Engineer: The target is a GNAT family N-acetyltransferase from Pseudomonadota.
Target sequence: MGFEPGAAFENLSHPGLHSLSRSGAHADAPLYDRYHGKNPDRAIAVTVVRSMEDMMRVIAIRSAVYIGEQECPYLEEFDGNDFSSTHLLGYIGNEPAGCLRIRYFADFAKIGRLAVRKEFRKQRISPQLVEAAIELCHAKGYQRIYGHAQKRLVKFWSQFGFSTFEGGQELVFSDFDYVEMQMNTERRPNAISIGVDPYLIIRPEGQWHRPGILDKSRTRPVTRPSIQRGAA
Starting binder sequence: SEDISVRILKDDGLNEDVEYFVTAQEEDDGSIRYDIADDETDDYLYFALTKEELFEILSEADGLSEEEIEEIIEEAEEELAEN

Structure prediction before any mutation:
């Protein structure tokens, strides 16, 4: 036999999610902007991609995993959706080790393109990436998160609260069979919404919890803004 | 970072010969927890199990004696300490 699903067994199978949350206990830092772990060579950090250099790291990781190892066709892996997405990078120590992509629709977010470099597997990078993505979606007020899971990975995704659903479809791409899965939750009480401090709204993606360069604009010396120059 | 593997067969018919590995990890509070994961996609069947939880899960797997389970746990702990 393998494992029998059941309430008690499934509850037992998720204690790691609680540990990861407690392990990320820099009190106010979200999972997508903190380190986790005591050993500097093994500490995990998940960050939001905000530069071209970071995006090159994402592309390198996905190329090694999907193009190199899984032999996915190039045009199926690089599908035209990367520019409009949030990307997460996971690091172990100072090494880029994994990545994940979030696409946004009006009433749901989609996560996918989860990839972990072979050398860094079995060190908890993929659960950390998924949990950080979920928290980021919840920070934006998403109540529904959706994904296409390879059939063999349904149990993995289920551990974060995703499930298959009535009327869900199967699909094939890159020679793998996928199923639709979704996660539905209550709206996060402090999700970003109109009515918050407007300076929070203008902060960089994933850094809403701390002041950024534009917060400091109100206290810097006056300059000649482009609007003044445009009036001439 | 040497790995210790165990074969766990799922009875859902989709992943009948998936090979999983048991690793030990030190949590921020100093406690030791155990993961069961593959190395093809970084899929986690379970993670952050206590030793008792790990033993219970492995006891339900086909082909593992109590002595083999104890060896798997000890090897995972030795690999962690080798760090």
């Amino acid at each position: 036999m393998g494992f029998e699903p059941g309430a008690a067994f499934e509850n037992l199978s998720h204690p790691g999610l609680h540990s990861l949350s407690r392990s990320g206990a820099h009190a106010d830092a979200p999972l997508y902007d903190r380190y986790h772990g005591k050993n500097p060579d093994r500490a995990i950090a998940v960050t939001v991609v905000r530069s071209m250099e970071d995006m090159m790291r994402v592309i390198a990781i996905r190329s090694a995993v999907y193009i190199g190892e899984q032999e996915c066709p190039y045009l199926e892996e690089f599908d035209g959706n990367d520019f409009s997405s949030t990307h997460l990078l996971g690091y172990i120590g100072n090494e880029p080790a994994g990545c994940l992509r979030i696409r946004y629709f009006a009433d749901f977010a989609k996560i996918g393109r989860l990839a972990v470099r072979k050398e860094f597997r079995k060190q908890r990078i993929s659960p950390q990436l998924v949990e950080a993505a979920i928290e980021l979606c919840h920070a934006k007020g998403y109540q529904r998160i959706y994904g296409h899971a390879q059939k063999r990975l349904v149990k993995f995704w289920s551990q974060f609260g995703f499930s298959t659903f009535e009327g869900g479809q199967e699909l094939v791409f890159s020679d793998f069979d996928y199923v639709e899965m979704q996660m539905n939750t209550e709206r996060r009480p402090n999700a970003i919404s109109i009515g918050v401090d407007p300076y929070l709204i203008i902060r960089p993606e994933g850094q809403w919890h701390r002041p950024g360069i534009l917060d400091k604009s109100r206290t810097r010396p006056v300059t000649r803004p482009s609007i003044q120059r445009g009036a001439a | 970072s040497e790995d210790i593997s165990v074969r766990i067969l799922k009875d859902d018919g989709l992943n009948e010969d998936v090979e999983y590995f048991v690793t030990a990890q030190e949590e921020d509070d100093g406690s030791i927890r155990y993961d069961i994961a593959d190395d093809e996609t970084d899929d986690y069947l379970y993670f952050a199990l206590t030793k008792e939880e790990l033993f219970e899960i492995l006891s339900e797997a086909d082909g593992l004696s109590e002595e083999e389970i104890e060896e798997i746990i000890e090897e995972a702990e030795e690999e962690l300490a080798e760090n």
Every statement about binding here comes from predicted structures; nothing has been measured at the bench. The first design is Tyr44Phe, in the binder loop that follows strand 2. How does it fare?

Analyst: It scores level with the parent sequence, so Tyr44 stays. In the parent, the binder's Tyr44 lies against the target's Lys122, Arg124, Pro127 and Phe156. Its side chain also hydrogen-bonds to the backbone of Gln123 and Arg124, and its own backbone bonds to Gln159. Phe44 keeps all four packing contacts but loses those hydrogen bonds, and the pose shifts a little. The likely reason for the tie is that the aromatic ring, which both residues have, matters more here than the hydroxyl.

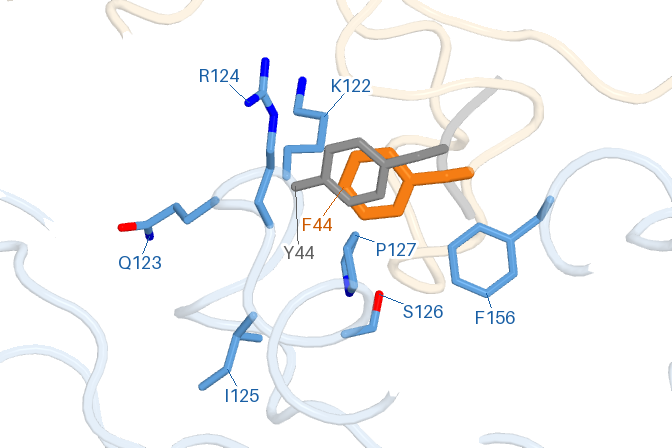
Binder Tyr44Phe, with the old side chain in gray, the new one in orange and target residues Lys122 to Pro127 and Phe156 in blue. Dashes in these pictures mark polar contacts in a single prediction; some don't hold up in repeat predictions, and the text doesn't count them.

Engineer: The same position again, now with Tyr44Pro.

Analyst: This one ranks far lower, and Tyr44 is kept. The ring that covered the target's Lys122, Arg124, Pro127 and Phe156 is gone, and the prediction no longer settles on a reliable placement for the binder, so no new contacts can be read. Proline has no aromatic ring and also stiffens the backbone. Either could be to blame, and this design can't separate them.

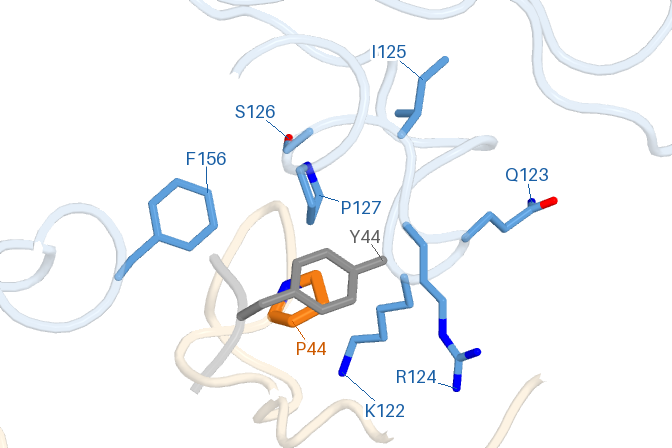
Binder Tyr44Pro, shown with target residues Lys122 to Pro127 and Phe156.

Engineer: What about Asp35Glu, in the binder's strand 2? The charge stays the same.

Analyst: It is inferior by the score, and Asp35 remains. In the parent sequence, Asp35 packs against the target's Arg124 and forms a salt bridge with it. With Glu35 the model gives no trustworthy pose, so the fate of that salt bridge is unknown. Since both side chains are negative, the extra length of glutamate is the natural suspect.

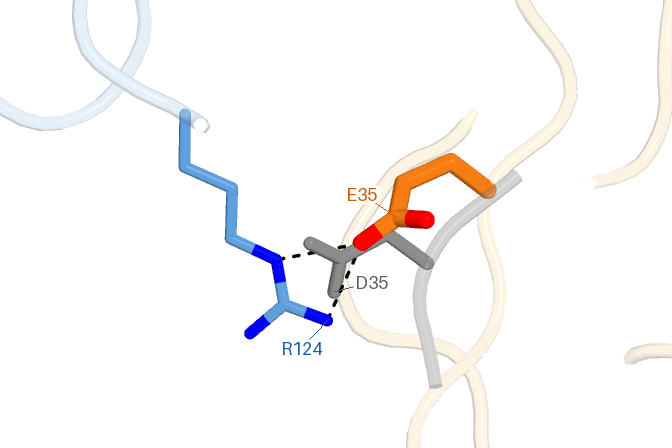
Binder Asp35Glu, shown with target residue Arg124.

Engineer: Then a replacement near the end of the chain: Leu80Pro, in the binder's helix 2.

Analyst: There is no real change in rank, and Leu80 stays. Leu80 only grazes the target's Arg42, and Pro80 has no lasting contact with the target at all. The pose shifts, and the binder's Asp39 no longer packs on Lys122. Proline often disturbs helices, but this position probably contributes too little to the interface for the swap to register.

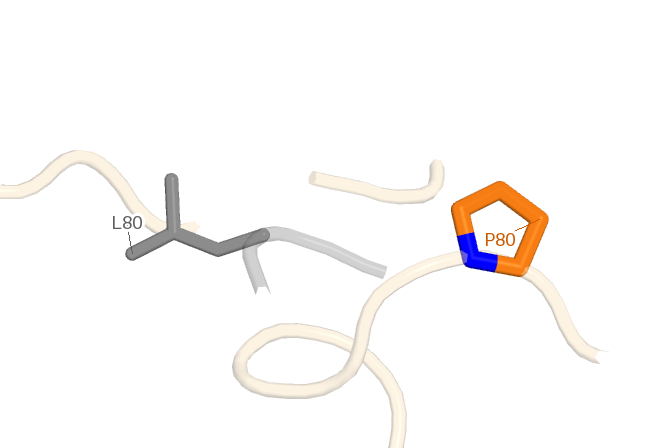
Binder Leu80Pro, with the old binder laid onto the new pose; no target residue is close enough to be drawn.

Engineer: Now a pair in the loop after strand 2: Asp42Glu + Tyr44Phe.

Analyst: The pair is superior by the score, so both replacements are carried forward. Asp42 had been well connected. It packed on the target's Val116, Arg121 and Ser126, and it made hydrogen bonds to Ser126 and to the backbone of Lys122 and Ser126. Glu42 gives those up and packs on Lys118 and Arg121 instead. Phe44 keeps the packing it showed when tried alone.

The surroundings rearrange too. The backbones of the binder's Arg33, Glu40 and Thr41 now bond to the target's Arg124, Lys118 and Arg121 respectively, while Glu40's earlier bond to Arg121 and Asp39's packing on Lys122 disappear. Tyr44Phe alone made no difference, so the gain seems to need Glu42, either by itself or together with Phe44. An acid beside Lys118 and Arg121 makes sense on charge, but Asp42 was an acid as well, so the contacts don't fully explain the improvement.

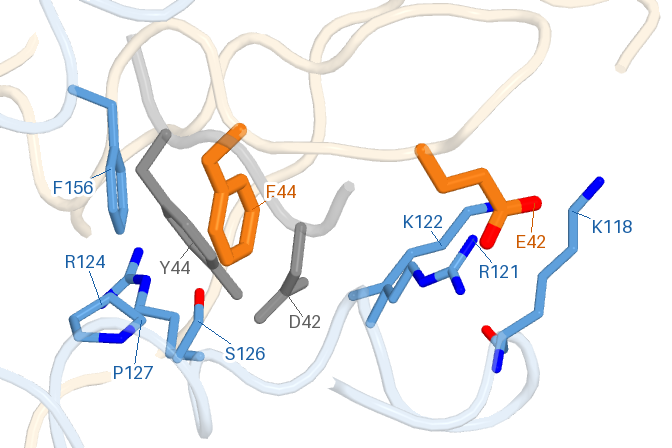
Binder Asp42Glu + Tyr44Phe, shown with target residues Lys118, Arg121, Lys122, Arg124, Ser126, Pro127 and Phe156.

Engineer: With Glu42 and Phe44 in place, consider Arg33Gln + Asp43Glu, one in strand 2 and one in the loop.

Analyst: The two designs are practically tied, and neither replacement is adopted. Arg33 reaches the target's Arg124 through its backbone. Gln33 keeps that bond and adds one from its side chain. Asp43 pairs with Arg152 and packs on Leu153, and Glu43 does both as well. The modelled contacts hardly change, which fits the tie. At position 43, either length of acid seems able to answer the arginine's positive charge.

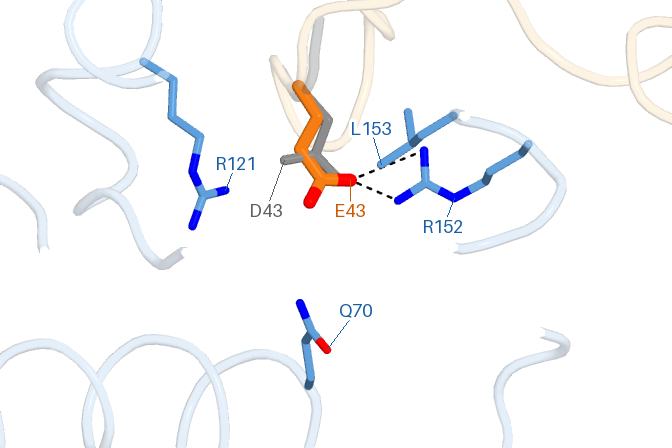
Binder Asp43Glu, shown with target residues Gln70, Arg121, Arg152 and Leu153.

Engineer: Ala37Ile is in strand 2, between Asp35 and Asp38.

Analyst: The modelled interface improves, and Ile37 joins the parent sequence. Ala37 had no lasting contact with the target, whereas Ile37 packs on Lys122. Other binder residues gain contacts as well: Leu14 against Val154, Tyr46 against Gln159, and Thr41 through a hydrogen bond to Arg152. Asp43 loses its packing on Leu153. A plausible reading is that the larger nonpolar side chain fills space that alanine left empty, covering the carbon-rich part of the lysine.

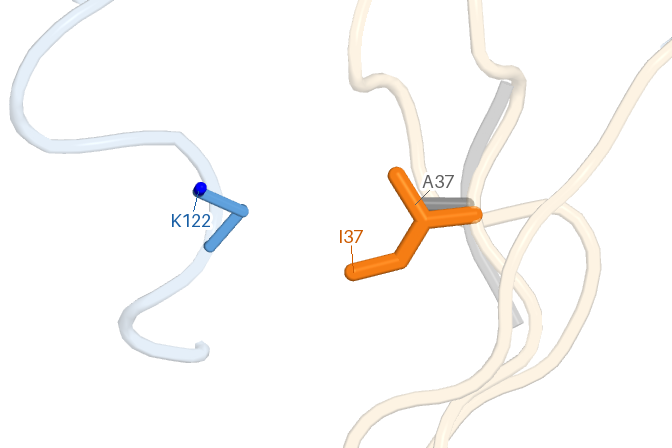
Binder Ala37Ile, shown with target residue Lys122.

Engineer: Another pair, far apart in the chain: Leu14Phe in a loop and Ala81Glu in helix 2.

Analyst: The score barely moves, and the parent keeps Leu14 and Ala81. Leu14 packs on the target's Lys151 and Val154, and Phe14 packs on the same two residues. Position 81 has no steady contact with the target before or after. Both leucine and phenylalanine are large and nonpolar, which may be all this spot asks for.

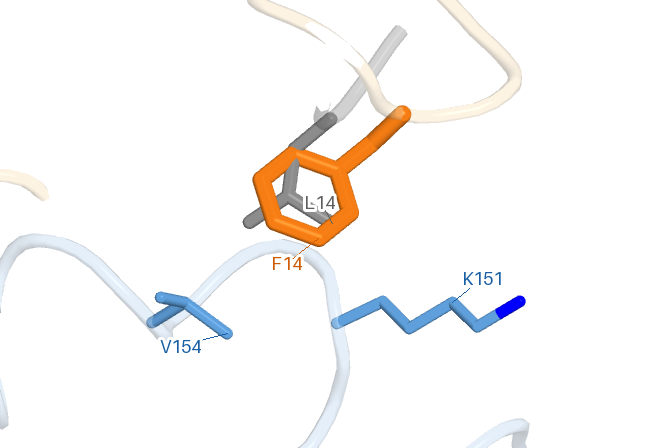
Binder Leu14Phe, shown with target residues Lys151 and Val154.

Engineer: Phe47Met, further along the loop that holds Phe44. Both side chains are large and nonpolar.

Analyst: Even so, it ranks far below the parent sequence, and Phe47 is retained. Phe47 packs on the target's Pro127, Phe156, Gln159 and Phe160, and its backbone bonds to Gln159. With Met47 the model finds no dependable pose. Methionine is nonpolar but has no ring, so the flat aromatic face is probably what the site misses.

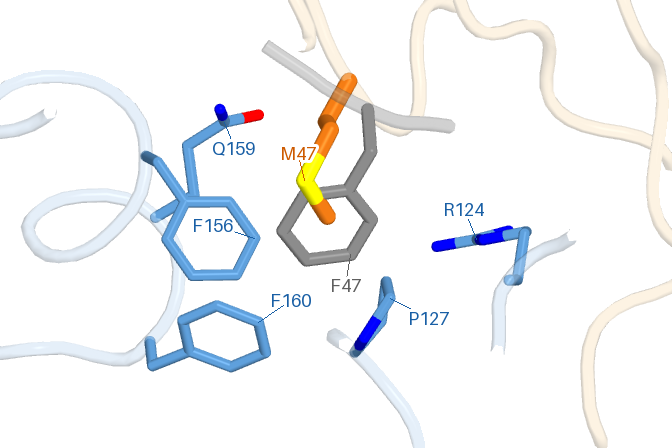
Binder Phe47Met, shown with target residues Arg124, Pro127, Phe156, Gln159 and Phe160.

Engineer: And Phe47His + Leu49Tyr, which puts a different ring at 47 and a new one two residues on?

Analyst: This pair is also far inferior by the score, and neither replacement is kept. Phe47 has the same contacts as before, while Leu49 makes only marginal contact with the target's Gln159. Once both are replaced, the predicted placement is again unreliable. Histidine does have a ring, but a smaller and more polar one, which may suit the nonpolar surface of Pro127, Phe156 and Phe160 poorly. Because Leu49Tyr came along, the drop can't be pinned on His47 alone.

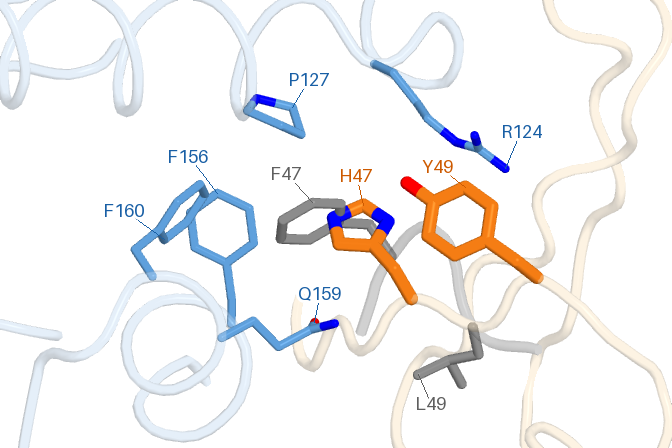
Binder Phe47His + Leu49Tyr, laid onto the earlier design's pose, with target residues Arg124, Pro127, Phe156, Gln159 and Phe160.

Engineer: Gln25Tyr + Phe47Thr pairs a strand 1 residue with the same loop position.

Analyst: The pair falls far below the parent, which stays as it was. The binder also sits in a different pose. Gln25 had packed on the target's Arg124 and hydrogen-bonded to the backbone of Lys122. Tyr25 still packs on Arg124 but now hydrogen-bonds to it as well, losing the link to Lys122. Thr47 keeps the backbone bond to Gln159 but none of the packing on Pro127, Phe156, Gln159 and Phe160. Losing that nonpolar cover is a likely part of the cost, though the two replacements were not separated.

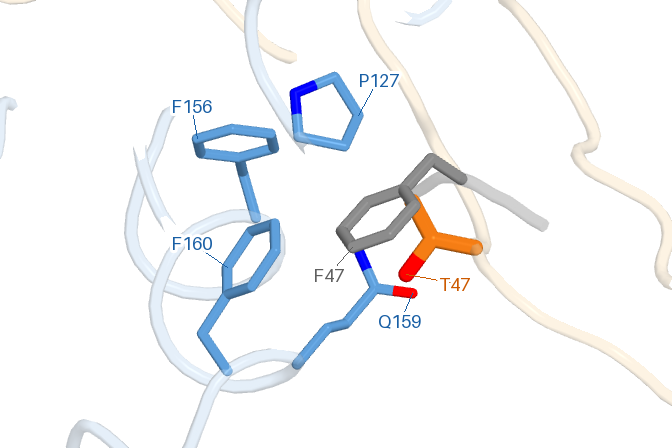
Binder Phe47Thr, shown with target residues Pro127, Phe156, Gln159 and Phe160.

Engineer: Back to strand 2, with Ile37Ser.

Analyst: The modelled interface deteriorates, and Ile37 stays. Ser37 still touches the target's Lys122, but contacts elsewhere are lost: Leu14 on Val154, the Thr41 hydrogen bond to Arg152, and Glu42 on Lys118. Glu42 now packs on Lys122 instead. Serine is small and polar, so it probably covers the lysine less well than isoleucine does.

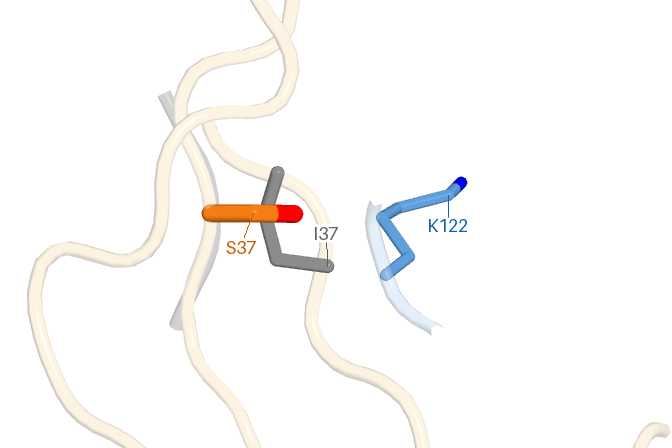
Binder Ile37Ser, shown with target residue Lys122.

Engineer: Tyr34Phe + Glu42Asp restores the original acid at 42 and changes a strand 2 neighbor.

Analyst: It comes out even with the parent sequence, which keeps Tyr34 and Glu42. Position 34 makes only slight contact with the target's Arg124 either way. Glu42 packs on Lys118 and Arg121, and Asp42 packs on Arg121 and Lys122. Leu14 loses its packing on Val154. Either acid can sit among these positive residues, so the advantage of glutamate at 42 looks less certain than it did, although Tyr34Phe could be masking a small effect.

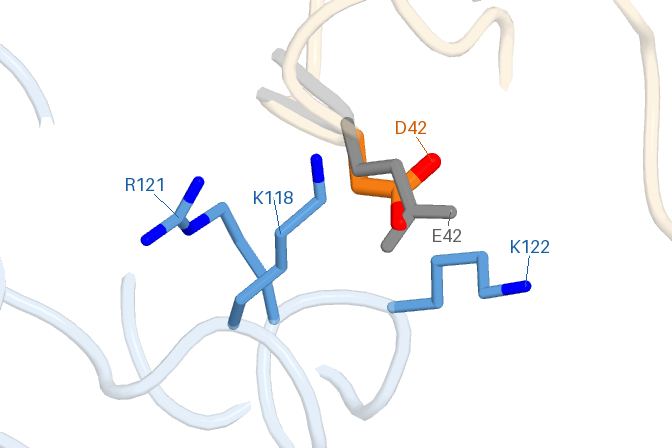
Binder Glu42Asp, shown with target residues Lys118, Arg121 and Lys122.

Engineer: Asp28Pro, in the loop between strands 1 and 2?

Analyst: The score is essentially unchanged, and Asp28 remains. Asp28 hydrogen-bonds to the target's His36, while Pro28 makes no lasting contact. That single polar link seems to add little to the prediction.

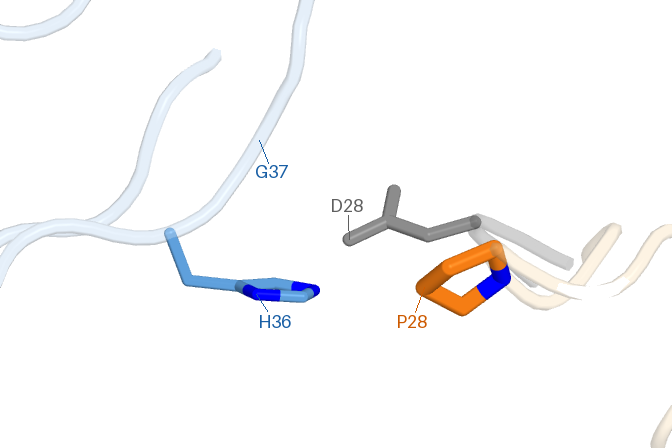
Binder Asp28Pro, shown with target residues His36 and Gly37.

Engineer: Arg33Thr + Phe47Ile leaves a bulky nonpolar residue at 47.

Analyst: It ranks far lower, and both original residues stay. Ile47 keeps every contact listed for Phe47, including the backbone bond to Gln159. Thr33 bonds to the target's Arg124 through its side chain, where Arg33 used its backbone. The pose shifts: Leu14 loses Val154, Gln25 loses its bond to the Lys122 backbone, and Asp38 loses its salt bridge with Arg152. New links appear as well, with Glu26 pairing with Lys38 and Asp39 with Lys122, and the Phe44 backbone bonding to Gln159. The contacts don't account for so large a drop. The missing aromatic ring is one possible reason, but Arg33Thr may share the blame.

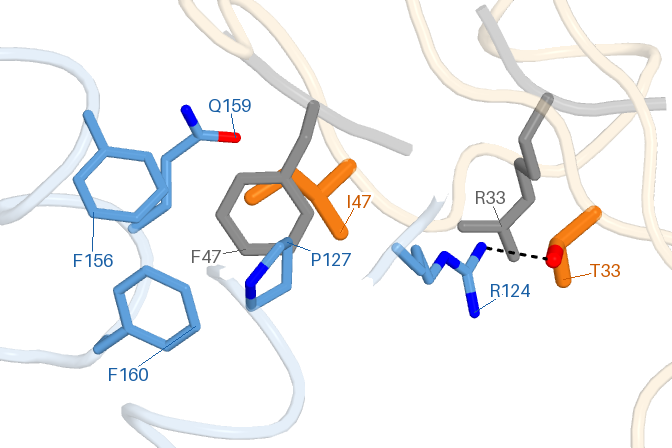
Binder Phe47Ile + Arg33Thr, shown with target residues Arg124, Pro127, Phe156, Gln159 and Phe160.

Engineer: Which design stands as the best overall?

Analyst: The one with Ala37Ile + Asp42Glu + Tyr44Phe. It scores far above the starting sequence, and its predicted interface is confident.
Final binder sequence: SEDISVRILKDDGLNEDVEYFVTAQEEDDGSIRYDIIDDETEDFLYFALTKEELFEILSEADGLSEEEIEEIIEEAEEELAEN

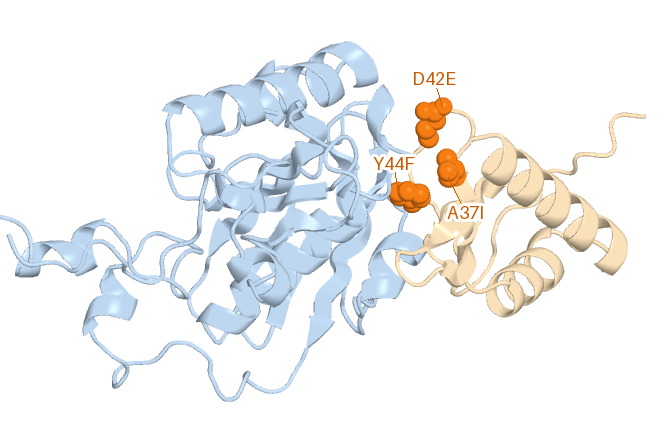
The whole final complex, with the target in pale blue, the binder in pale orange and the side chains that differ from the start as orange spheres.

Engineer: So what does this target want from a binder?

Analyst: The predictions favor two things: nonpolar, largely aromatic cover for one patch, and well-placed acids for the positive residues around it.

The patch is the target's Pro127, Phe156 and Phe160, with Gln159 alongside. Binder position 47 faces it and should stay phenylalanine. Methionine alone ranks far lower, and histidine, threonine and isoleucine do too, though each of those came with a second replacement. Position 44 needs an aromatic residue: tyrosine and phenylalanine score alike in the starting design, while proline is best avoided.

The positive residues are Lys118, Arg121, Lys122, Arg124 and Arg152. Position 35 favors aspartate over the longer glutamate. Positions 42 and 43 appear to accept either acid, though the evidence comes from paired replacements. Glu27 and Asp38 also form modelled salt bridges, with Arg124 and Arg152, but neither has been varied.

Position 37 favors isoleucine, which packs on Lys122, over alanine or serine. Position 14 seems content with either leucine or phenylalanine. Positions 28 and 80 tolerate even proline, so they are poor places to look for gains. What to avoid is removing the ring at 44 or 47, or assuming that a side chain of similar charge or greasiness will do the same job: Asp35Glu and Phe47Met both say otherwise.